Designing a nanobody against a phage tail assembly chaperone

The target is a tail assembly chaperone from Caudoviricetes: MATAPKANATRAKWAEFFAEEYPDVDTDDMGRPDMVSVHKLRTSGSPADSETTGSAGSNGGEIDYRPPTLDDVPEDLRFSTDTGEDREVERMAFAMDGTPFWLYRPSDAALTLYTNQLLSDNPQQRTNAMVMLVQQAVDASGLMYLQERVTDRANNFDDGLYGRVVAAVLNRWGDDTAASKFAQAEKVEAMNRKQRRAAAKAKK

The starting binder is a nanobody: QLQLVESGGGLVQAGGSMRLSCAASGSDDVHIMGWHRQAPGKQRELVAAILDKFTKYDDSVKGRFTISRDNTKNTVYLQMNSLKVEDTAVYYCARFVLGPSGKEYWGQGTQVTVSS

Here is the predicted structure of the unmutated complex.
């Protein structure tokens, strides 16, 4: 009996495991998440209780689960995330405690999503947006260093470092985001209607 | 120690204008600056917030209030126009440091009273 791969192992490793342990399963149209899920289903049921049962009361128990294949997907539900345009990934160096790391330009979607959340009146949303921007921009070794520093009980560091990283990212790459356009529209809306019209024609 | 010092409050007639200022001393950390207000018997509420060029306003003040910032003076302003009696409150300057601890700093508040 082969030892199952780790959940984050490659598709190829999972396919090799399936060929050995589940030769009845065709993996040609399955991705890694599909194979992990099928394995979990095969191992969560007792081998003595395997095979189809009509019993109610199990999670999802009225249907025999299998992962969907692309043939199951109607044409009008086949969405693409490929915009047809690749970008060169921009980066800039920064340093923490004398050690250099990379900041990578976040995707336009990430910049828009998280910049919009930074100004939420919900403190949890502001903190989550800040953390997500840092995680998107800072390289893997920089993130590891930050986690080590944040959790160091004996040697606290400047809590505002996350804000400085976010500011660097927004200053360099934050122009023309939906959040920037939203903030400008709110600024115009924030003038009263009489003053907004006066401001559009005359100096304030 | 970081200190936030509000100024500019007072008494004003309805329909009038007033400008609040908040000067910060100490750290130059990146942060959200904002104005909150608390009317008697009510909970403190956000009025306006600013981070760099990005701003947000409570719906009740949109079109009447403008938040702005002078980074060279480390000062944030709230321009309040077309004031209404319901704008009467203690106005607090706030600074929310962007970090895992989410540190918040508050000023002592300045009274704004709008008379009819």
């Amino acid at each position: 009996m082969a030892t199952a791969p780790k959940a984050n192992a490659t598709r190829a490793k999972w396919a090799e495991f399936f060929a050995e342990e589940y030769p009845d399963v065709d993996t040609d149209d399955m991705g890694r998440p599909d194979m992990v899920s099928v394995h979990k289903l095969r191992t969560s049921g007792s081998p003595a209780d395997s095979e189809t049962t009509g019993s109610a009361g199990s999670n999802g128990g009225e249907i025999d689960y299998r992962p969907p294949t692309l043939d199951d997907v109607p044409e009008d539900l086949r969405f693409s995330t490929d915009t047809g345009e690749d970008r060169e990934v921009e980066r800039m160096a920064f340093a923490m405690d004398g050690t250099p790391f990379w900041l990578y330009r976040p995707s336009d979607a990430a910049l828009t999503l998280y910049t919009n959340q930074l100004l939420s009146d919900n403190p949890q949303q502001r903190t989550n947006a800040m953390v997500m921007l840092v995680q998107q921009a800072v390289d893997a070794s920089g993130l590891m260093y930050l986690q080590e520093r944040v959790t160091d009980r004996a040697n606290n560091f400047d809590d505002g470092l996350y804000g400085r990283v976010v500011a660097a990212v927004l200053n360099r790459w934050g122009d023309d985001t939906a959040a920037s356009k939203f903030a400008q529209a709110e600024k115009v809306e924030a003038m009263n209607r009489k003053q907004r019209r006066a401001a559009a024609k005359a100096k304030k | 120690q970081l200190q936030l010092v509000e100024s500019g409050g007072g008494l004003v007639q309805a329909g009038g204008s007033m400008r609040l200022s908040c000067a910060a001393s100490g750290s130059d950390d990146v942060h959200i600056m904002g104005w909150h207000r608390q009317a008697p018997g009510k909970q403190r509420e956000l009025v306006a917030a600013i981070l760099d060029k990005f701003t947000k306003y409570d719906d009740s003040v949109k079109g009447r209030f403008t938040i702005s910032r002078d980074n060279t003076k480390n000062t944030v302003y709230l321009q309040m126009n077309s004031l209404k009696v319901e704008d009467t409150a203690v106005y607090y300057c706030a600074r929310f440091v962007l970090g895992p601890s989410g540190k918040e700093y508050w000023g002592q508040g300045t009274q704004v009273t709008v008379s009819s």

The site is largely helical. On the target, Leu118, Leu119, Ala167 and Leu170 offer nonpolar surface, while Asp121, Arg126 and Asp159 supply charges. The nanobody meets it with all three binding loops, CDR1 to CDR3, and part of its framework. Numbering runs sequentially along each chain and follows no antibody scheme. Every structure and every effect on binding here is computed, not measured. Each variant is made from the best design so far, the incumbent, and compared with it.

Is G102Y, in CDR3, bad news for binding? Yes, predicted binding suffers. The binder's Gly102 only grazes target Asp159, and with tyrosine there the nanobody cannot be placed reliably on the target. The ring may be too bulky for this spot, though there are no dependable contacts to confirm it. The starting design remains the incumbent.

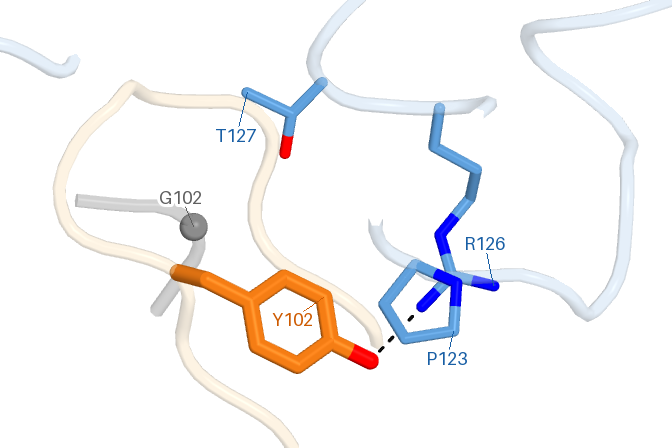
G102Y near target Pro123, Arg126 and Thr127, with the old side chain in gray, the new in orange and target residues in blue. In every panel, a dashed line is a polar contact in that particular model; the text counts only contacts that most of the models share.

Does the I32V variant enhance binding? Yes, the prediction improves. In CDR1, Ile32 rests against target Arg126, whereas valine, one carbon smaller, just brushes target Leu118 and Leu119. The nanobody shifts, and its Leu98 stops packing against target Met130 and Gly163. The smaller residue may allow a better overall fit, but the contacts alone do not explain the gain. I32V is carried forward.

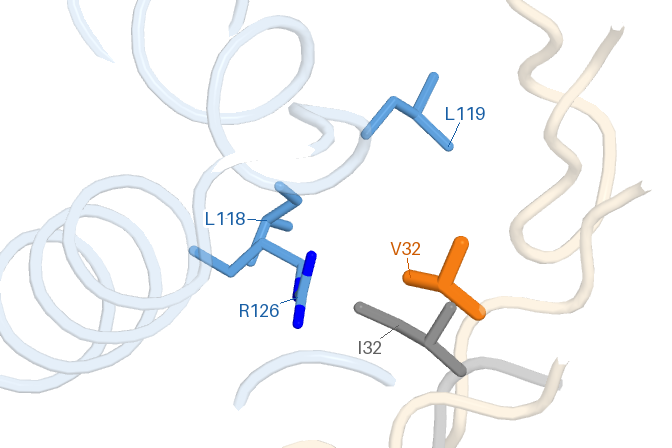
I32V with target Leu118, Leu119 and Arg126.

Does E104L make this nanobody a weaker binder? Yes, it is predicted to be far weaker. Glu104 in CDR3 forms a salt bridge with target Arg126. Leucine has no charge to offer the arginine, and no dependable binding arrangement emerges, which suggests that the charge pair helps anchor the loop. Glu104 stays.

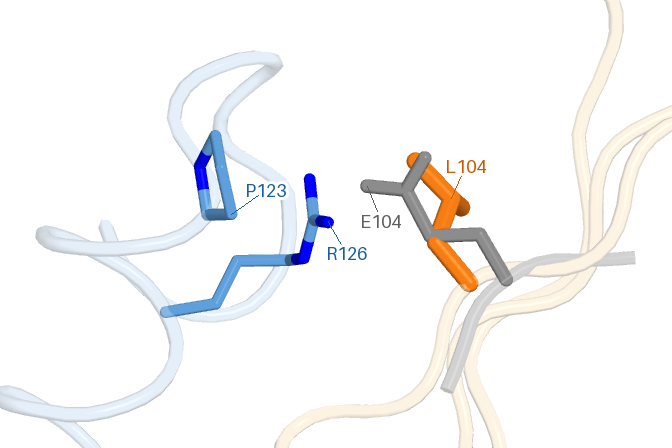
E104L with target Pro123 and Arg126.

Should S101G be avoided? Not necessarily; it is computed to be neutral. The binder's Ser101 hydrogen-bonds to target Asp159 through both backbone and side chain, while glycine keeps no lasting contact. The nanobody also moves: its Leu46 leaves target Asp121 and joins binder Ala49 against target Leu119, its Leu51 trades target Leu118 for Ala167, and its Val30 loses that alanine. The new packing may offset the losses. The incumbent keeps serine.

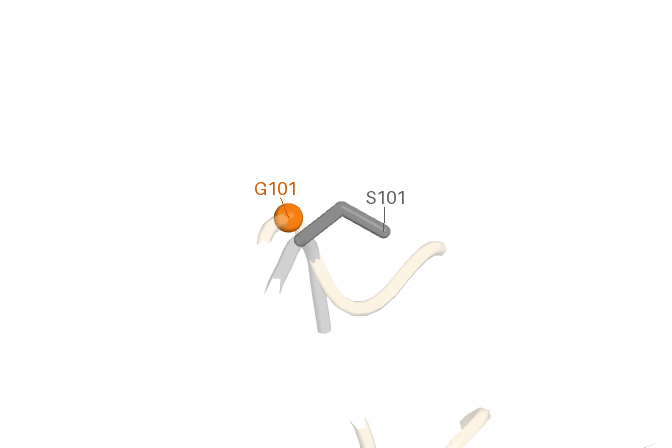
S101G, with the earlier binder superimposed on the new pose.

So, is E104F bad news for binding? Yes, modelled binding suffers badly. The binder again gives up its salt bridge to target Arg126, and again its placement becomes uncertain. An aromatic ring can stack against arginine, but here it appears no more able than leucine to replace a negative charge. The glutamate is retained.

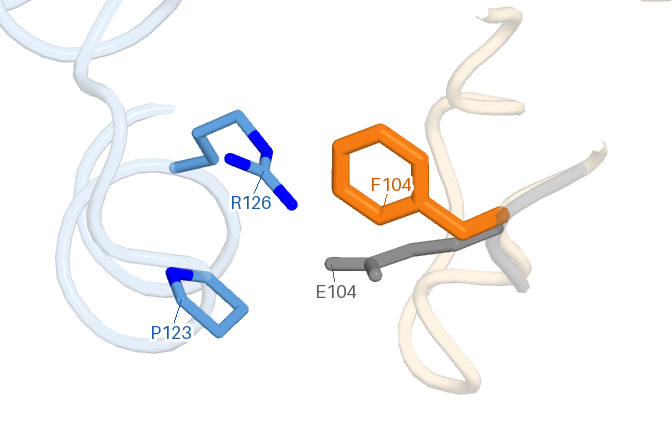
E104F with target Pro123 and Arg126.

Does I50N, in CDR2, enhance binding? No, predicted binding is essentially unaltered. Isoleucine and asparagine both make only glancing contact with target Leu119. With so little of the side chain engaged, its polarity probably matters little to the interface. The incumbent stands.

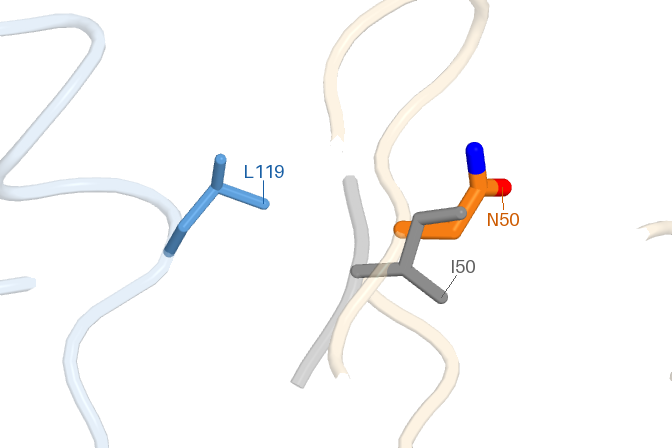
I50N with target Leu119.

Does F54V weaken the binder? Yes, the predicted loss is large. Phe54 in CDR2 lies against target Thr115, Leu170 and Gly174. Valine keeps the threonine and picks up target Leu119, but no longer reaches Leu170 or Gly174. The nanobody shifts, and its Pro100 comes away from target Met130. A short, branched side chain seems unable to span the surface that the ring covers, and Phe54 stays.

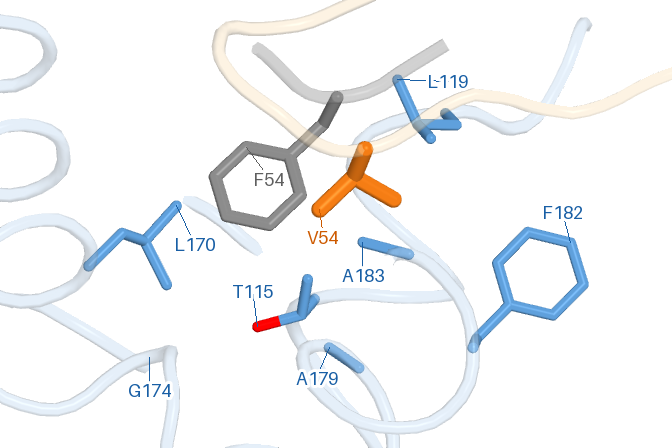
F54V with surrounding target residues, including Thr115, Leu119, Leu170 and Gly174.

Should G99N be avoided? No, it boosts predicted binding. Gly99 in CDR3 only skims target Thr127, Met130 and Asp159, whereas asparagine settles against Asp159. The pose adjusts, and binder Ser101 loses its side-chain hydrogen bond to that aspartate. Closer packing may outweigh this loss, and replacing glycine may also steady the loop. G99N joins I32V in the incumbent.

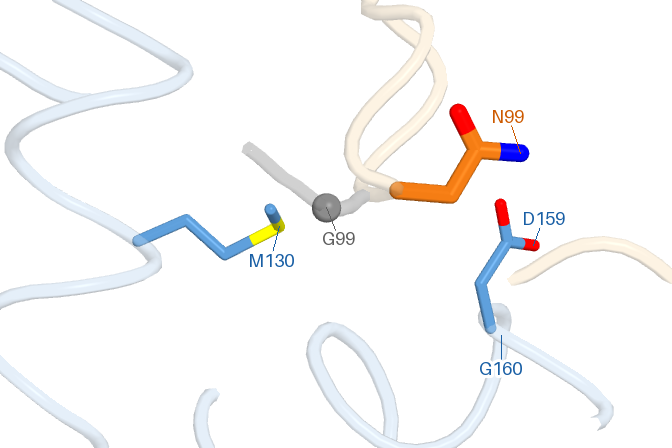
G99N with target Met130, Asp159 and Gly160.

Is F54H bad news, then? No, the prediction is neutral. Histidine in the binder covers target Thr115, Leu170 and Gly174, just as phenylalanine does. Set beside the valine result, this suggests that the position needs the reach and flat shape of a ring and can tolerate some polarity. The incumbent keeps phenylalanine.

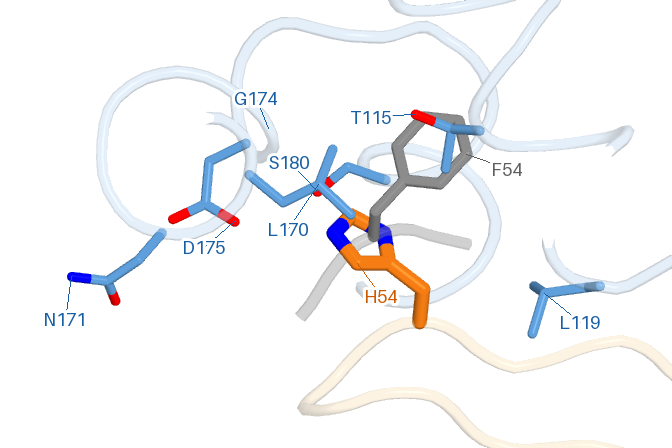
F54H with surrounding target residues, including Thr115, Leu170, Asn171 and Gly174.

Does the M33R variant enhance binding? No, computed binding is about the same. Neither methionine nor arginine at this CDR1 position makes lasting contact with the target, so the added charge presumably finds no partner there. The mutation is not carried forward.

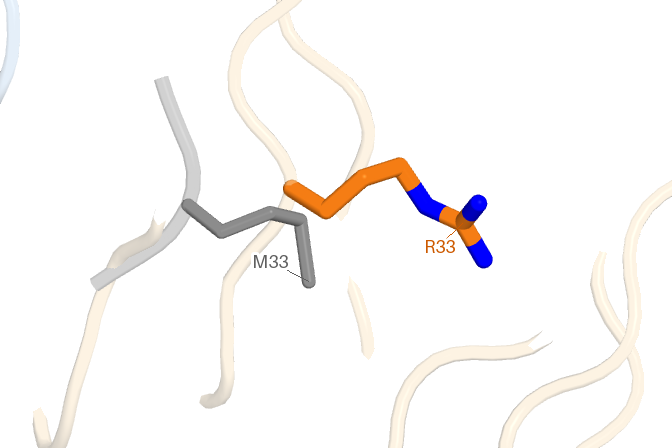
M33R, with no target residue close enough to be drawn.

Does K56L make the nanobody a weaker binder? Yes, it is predicted to be weaker. Lys56 in CDR2 leans on target Leu119, and leucine keeps that contact while also meeting target Asp176. Lysine offers a hydrocarbon stem with a positive tip, which may suit a spot near both a leucine and an aspartate better than a wholly nonpolar side chain does. Lys56 stays.

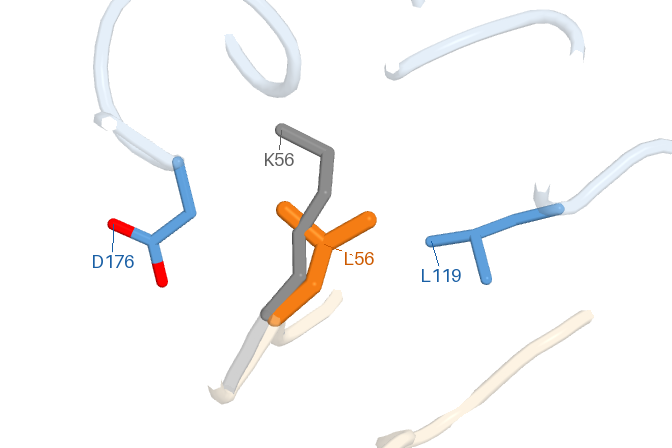
K56L with target Leu119 and Asp176, the earlier binder superimposed on the new pose.

Should F96W be avoided? Yes, modelled binding drops. Phe96 in CDR3 sits against target Arg126, and the larger tryptophan reaches target Leu119 as well. Elsewhere, binder Asp29 gains a salt bridge to target Arg164 but also approaches the like charge of target Asp158. That repulsion or the ring's extra bulk may cost more than the new contacts return. The incumbent is unchanged.

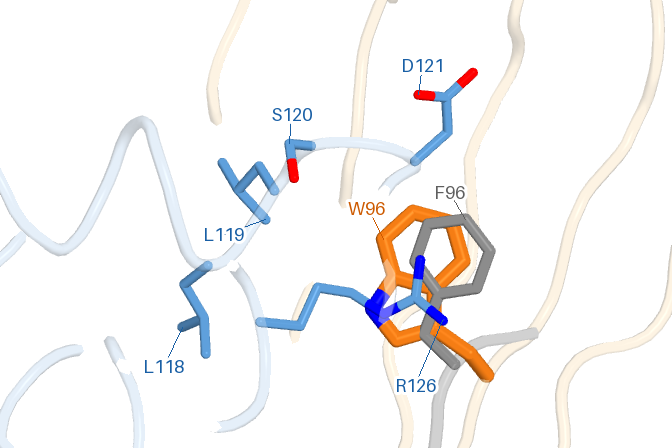
F96W with target Leu118, Leu119, Ser120, Asp121 and Arg126.

And is F96Y bad news for binding? Yes, predicted binding suffers. The binder's tyrosine meets target Arg126 as phenylalanine does, so the contacts leave the loss unexplained. Both replacements add size and a polar group, suggesting that this spot prefers a plain phenyl ring. Phe96 is retained.

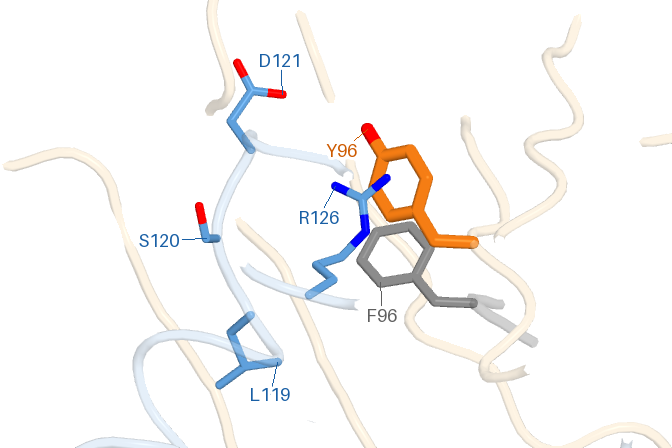
F96Y with target Leu119, Ser120, Asp121 and Arg126.

Does G102A enhance binding? No, the prediction hardly moves. In this incumbent, Gly102 has no persistent target contact, while alanine lightly touches target Pro123, Arg126 and Thr127. Target Asp121 gains contact with binder Phe96 but loses its hydrogen bond to binder His36. There seems to be room for a methyl group, though the earlier tyrosine suggests a limit. Glycine stays.

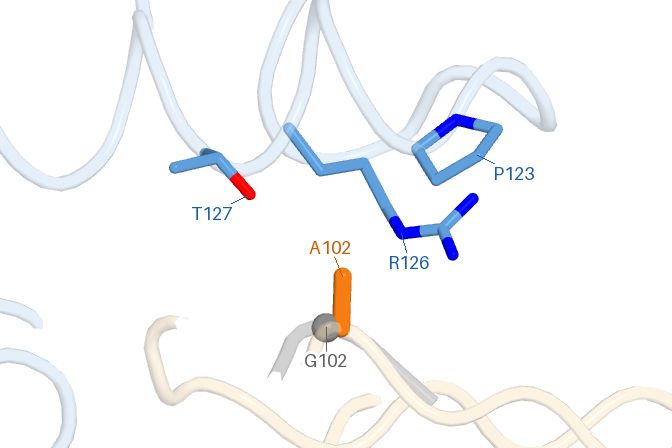
G102A with target Pro123, Arg126 and Thr127.

Does P100L make this a weaker binder? No, it is predicted to be a stronger one. Pro100 in CDR3 contacts target Met130, Asp159 and Tyr162. Leucine gives up the methionine, keeps the other contacts and adds a backbone hydrogen bond to Asp159. Proline has no backbone NH to donate, so gaining one beside the aspartate plausibly explains the improvement. P100L enters the incumbent.

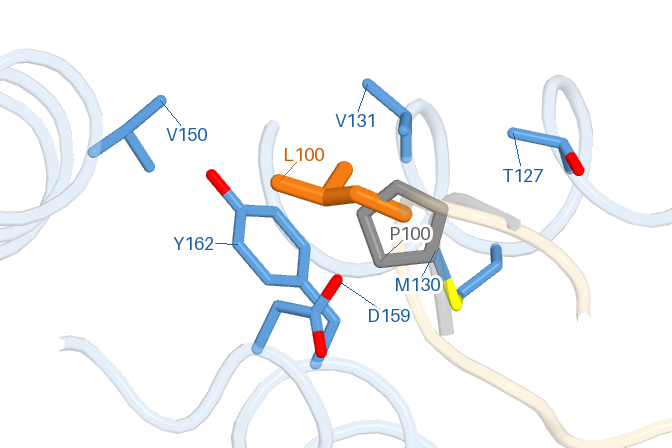
P100L with nearby target residues, including Met130, Val150, Asp159 and Tyr162.

Should D52F be avoided? No, it boosts computed binding. Asp52 in CDR2 scarcely reaches target Asn171, whereas phenylalanine lies against target Ala167 and Leu170. This nonpolar helix face probably suits a hydrophobic ring better than a carboxylate, which is costly to remove from water. D52F is carried forward.

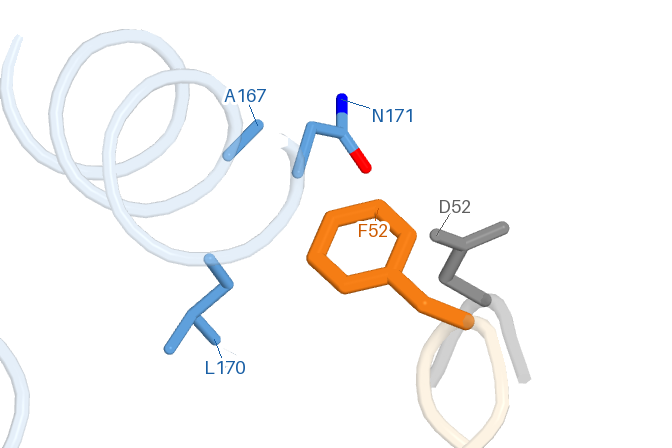
D52F with target Ala167, Leu170 and Asn171.

Is the reversal L100P bad news for binding? Yes, predicted binding suffers. The incumbent's Leu100 now touches target Val150 as well as Asp159 and Tyr162. Proline recovers target Met130 but loses Val150 and the backbone hydrogen bond to Asp159. Leucine is thus preferred with or without D52F, consistent with a role for that bond, and it stays.

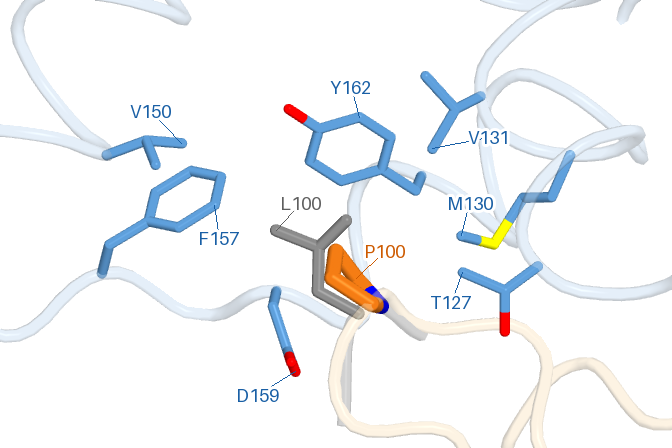
L100P with nearby target residues, including Met130, Val150, Asp159 and Tyr162.

Does the N99S variant enhance binding? No, expected binding is much the same. Serine in the binder nestles against target Asp159 just as asparagine does. The earlier gain over glycine may therefore come from having a small polar side chain here, with no special need for the amide. The incumbent keeps Asn99.

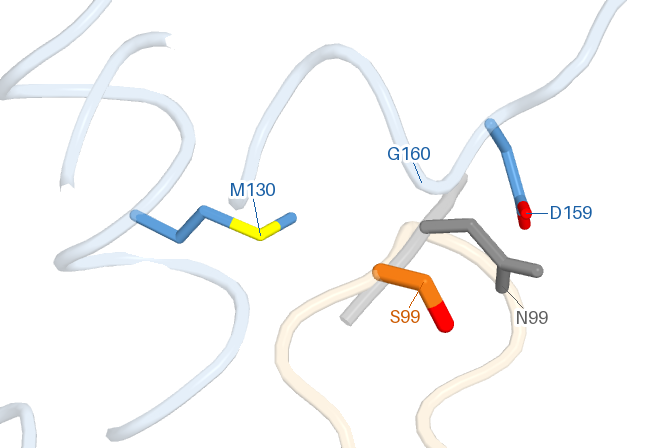
N99S with target Met130, Asp159 and Gly160.

The best design overall is I32V/D52F/G99N/P100L, which has a confidently modelled interface and is predicted to bind far better than the start. Its sequence is: QLQLVESGGGLVQAGGSMRLSCAASGSDDVHVMGWHRQAPGKQRELVAAILFKFTKYDDSVKGRFTISRDNTKNTVYLQMNSLKVEDTAVYYCARFVLNLSGKEYWGQGTQVTVSS

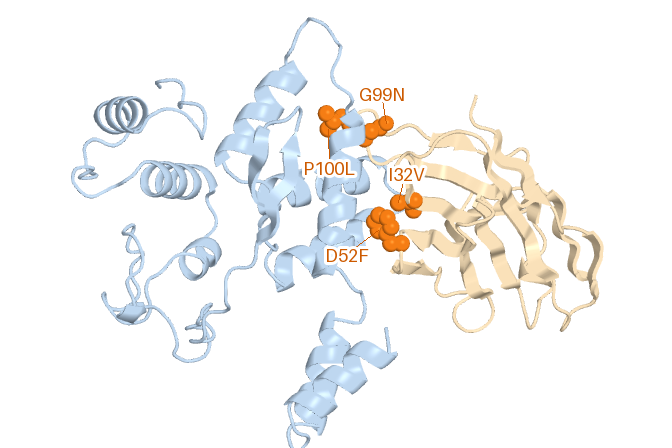
The final complex, with the target in pale blue, the binder in pale orange and the side chains that differ from the start as orange spheres.

What does this target want from a binder? Around target Arg126, the predictions favor a negative charge at binder position 104 and phenylalanine at 96. Along the target helix bearing Ala167, Leu170 and Gly174, they favor rings in CDR2: phenylalanine at 52, and phenylalanine or histidine at 54. Near target Asp159, they favor asparagine or serine at binder position 99 and leucine at 100, which offers both nonpolar packing and a backbone NH. They also prefer valine to isoleucine at binder position 32 and lysine to leucine at 56, while the mutations tried at 33, 50 and 101 make little difference.

The largest predicted penalties come from replacing the binder's Glu104 with a hydrophobic residue or shrinking its Phe54 to valine. The predictions also argue against tryptophan or tyrosine at binder position 96, proline at 100 and tyrosine at 102, where glycine or alanine fits better.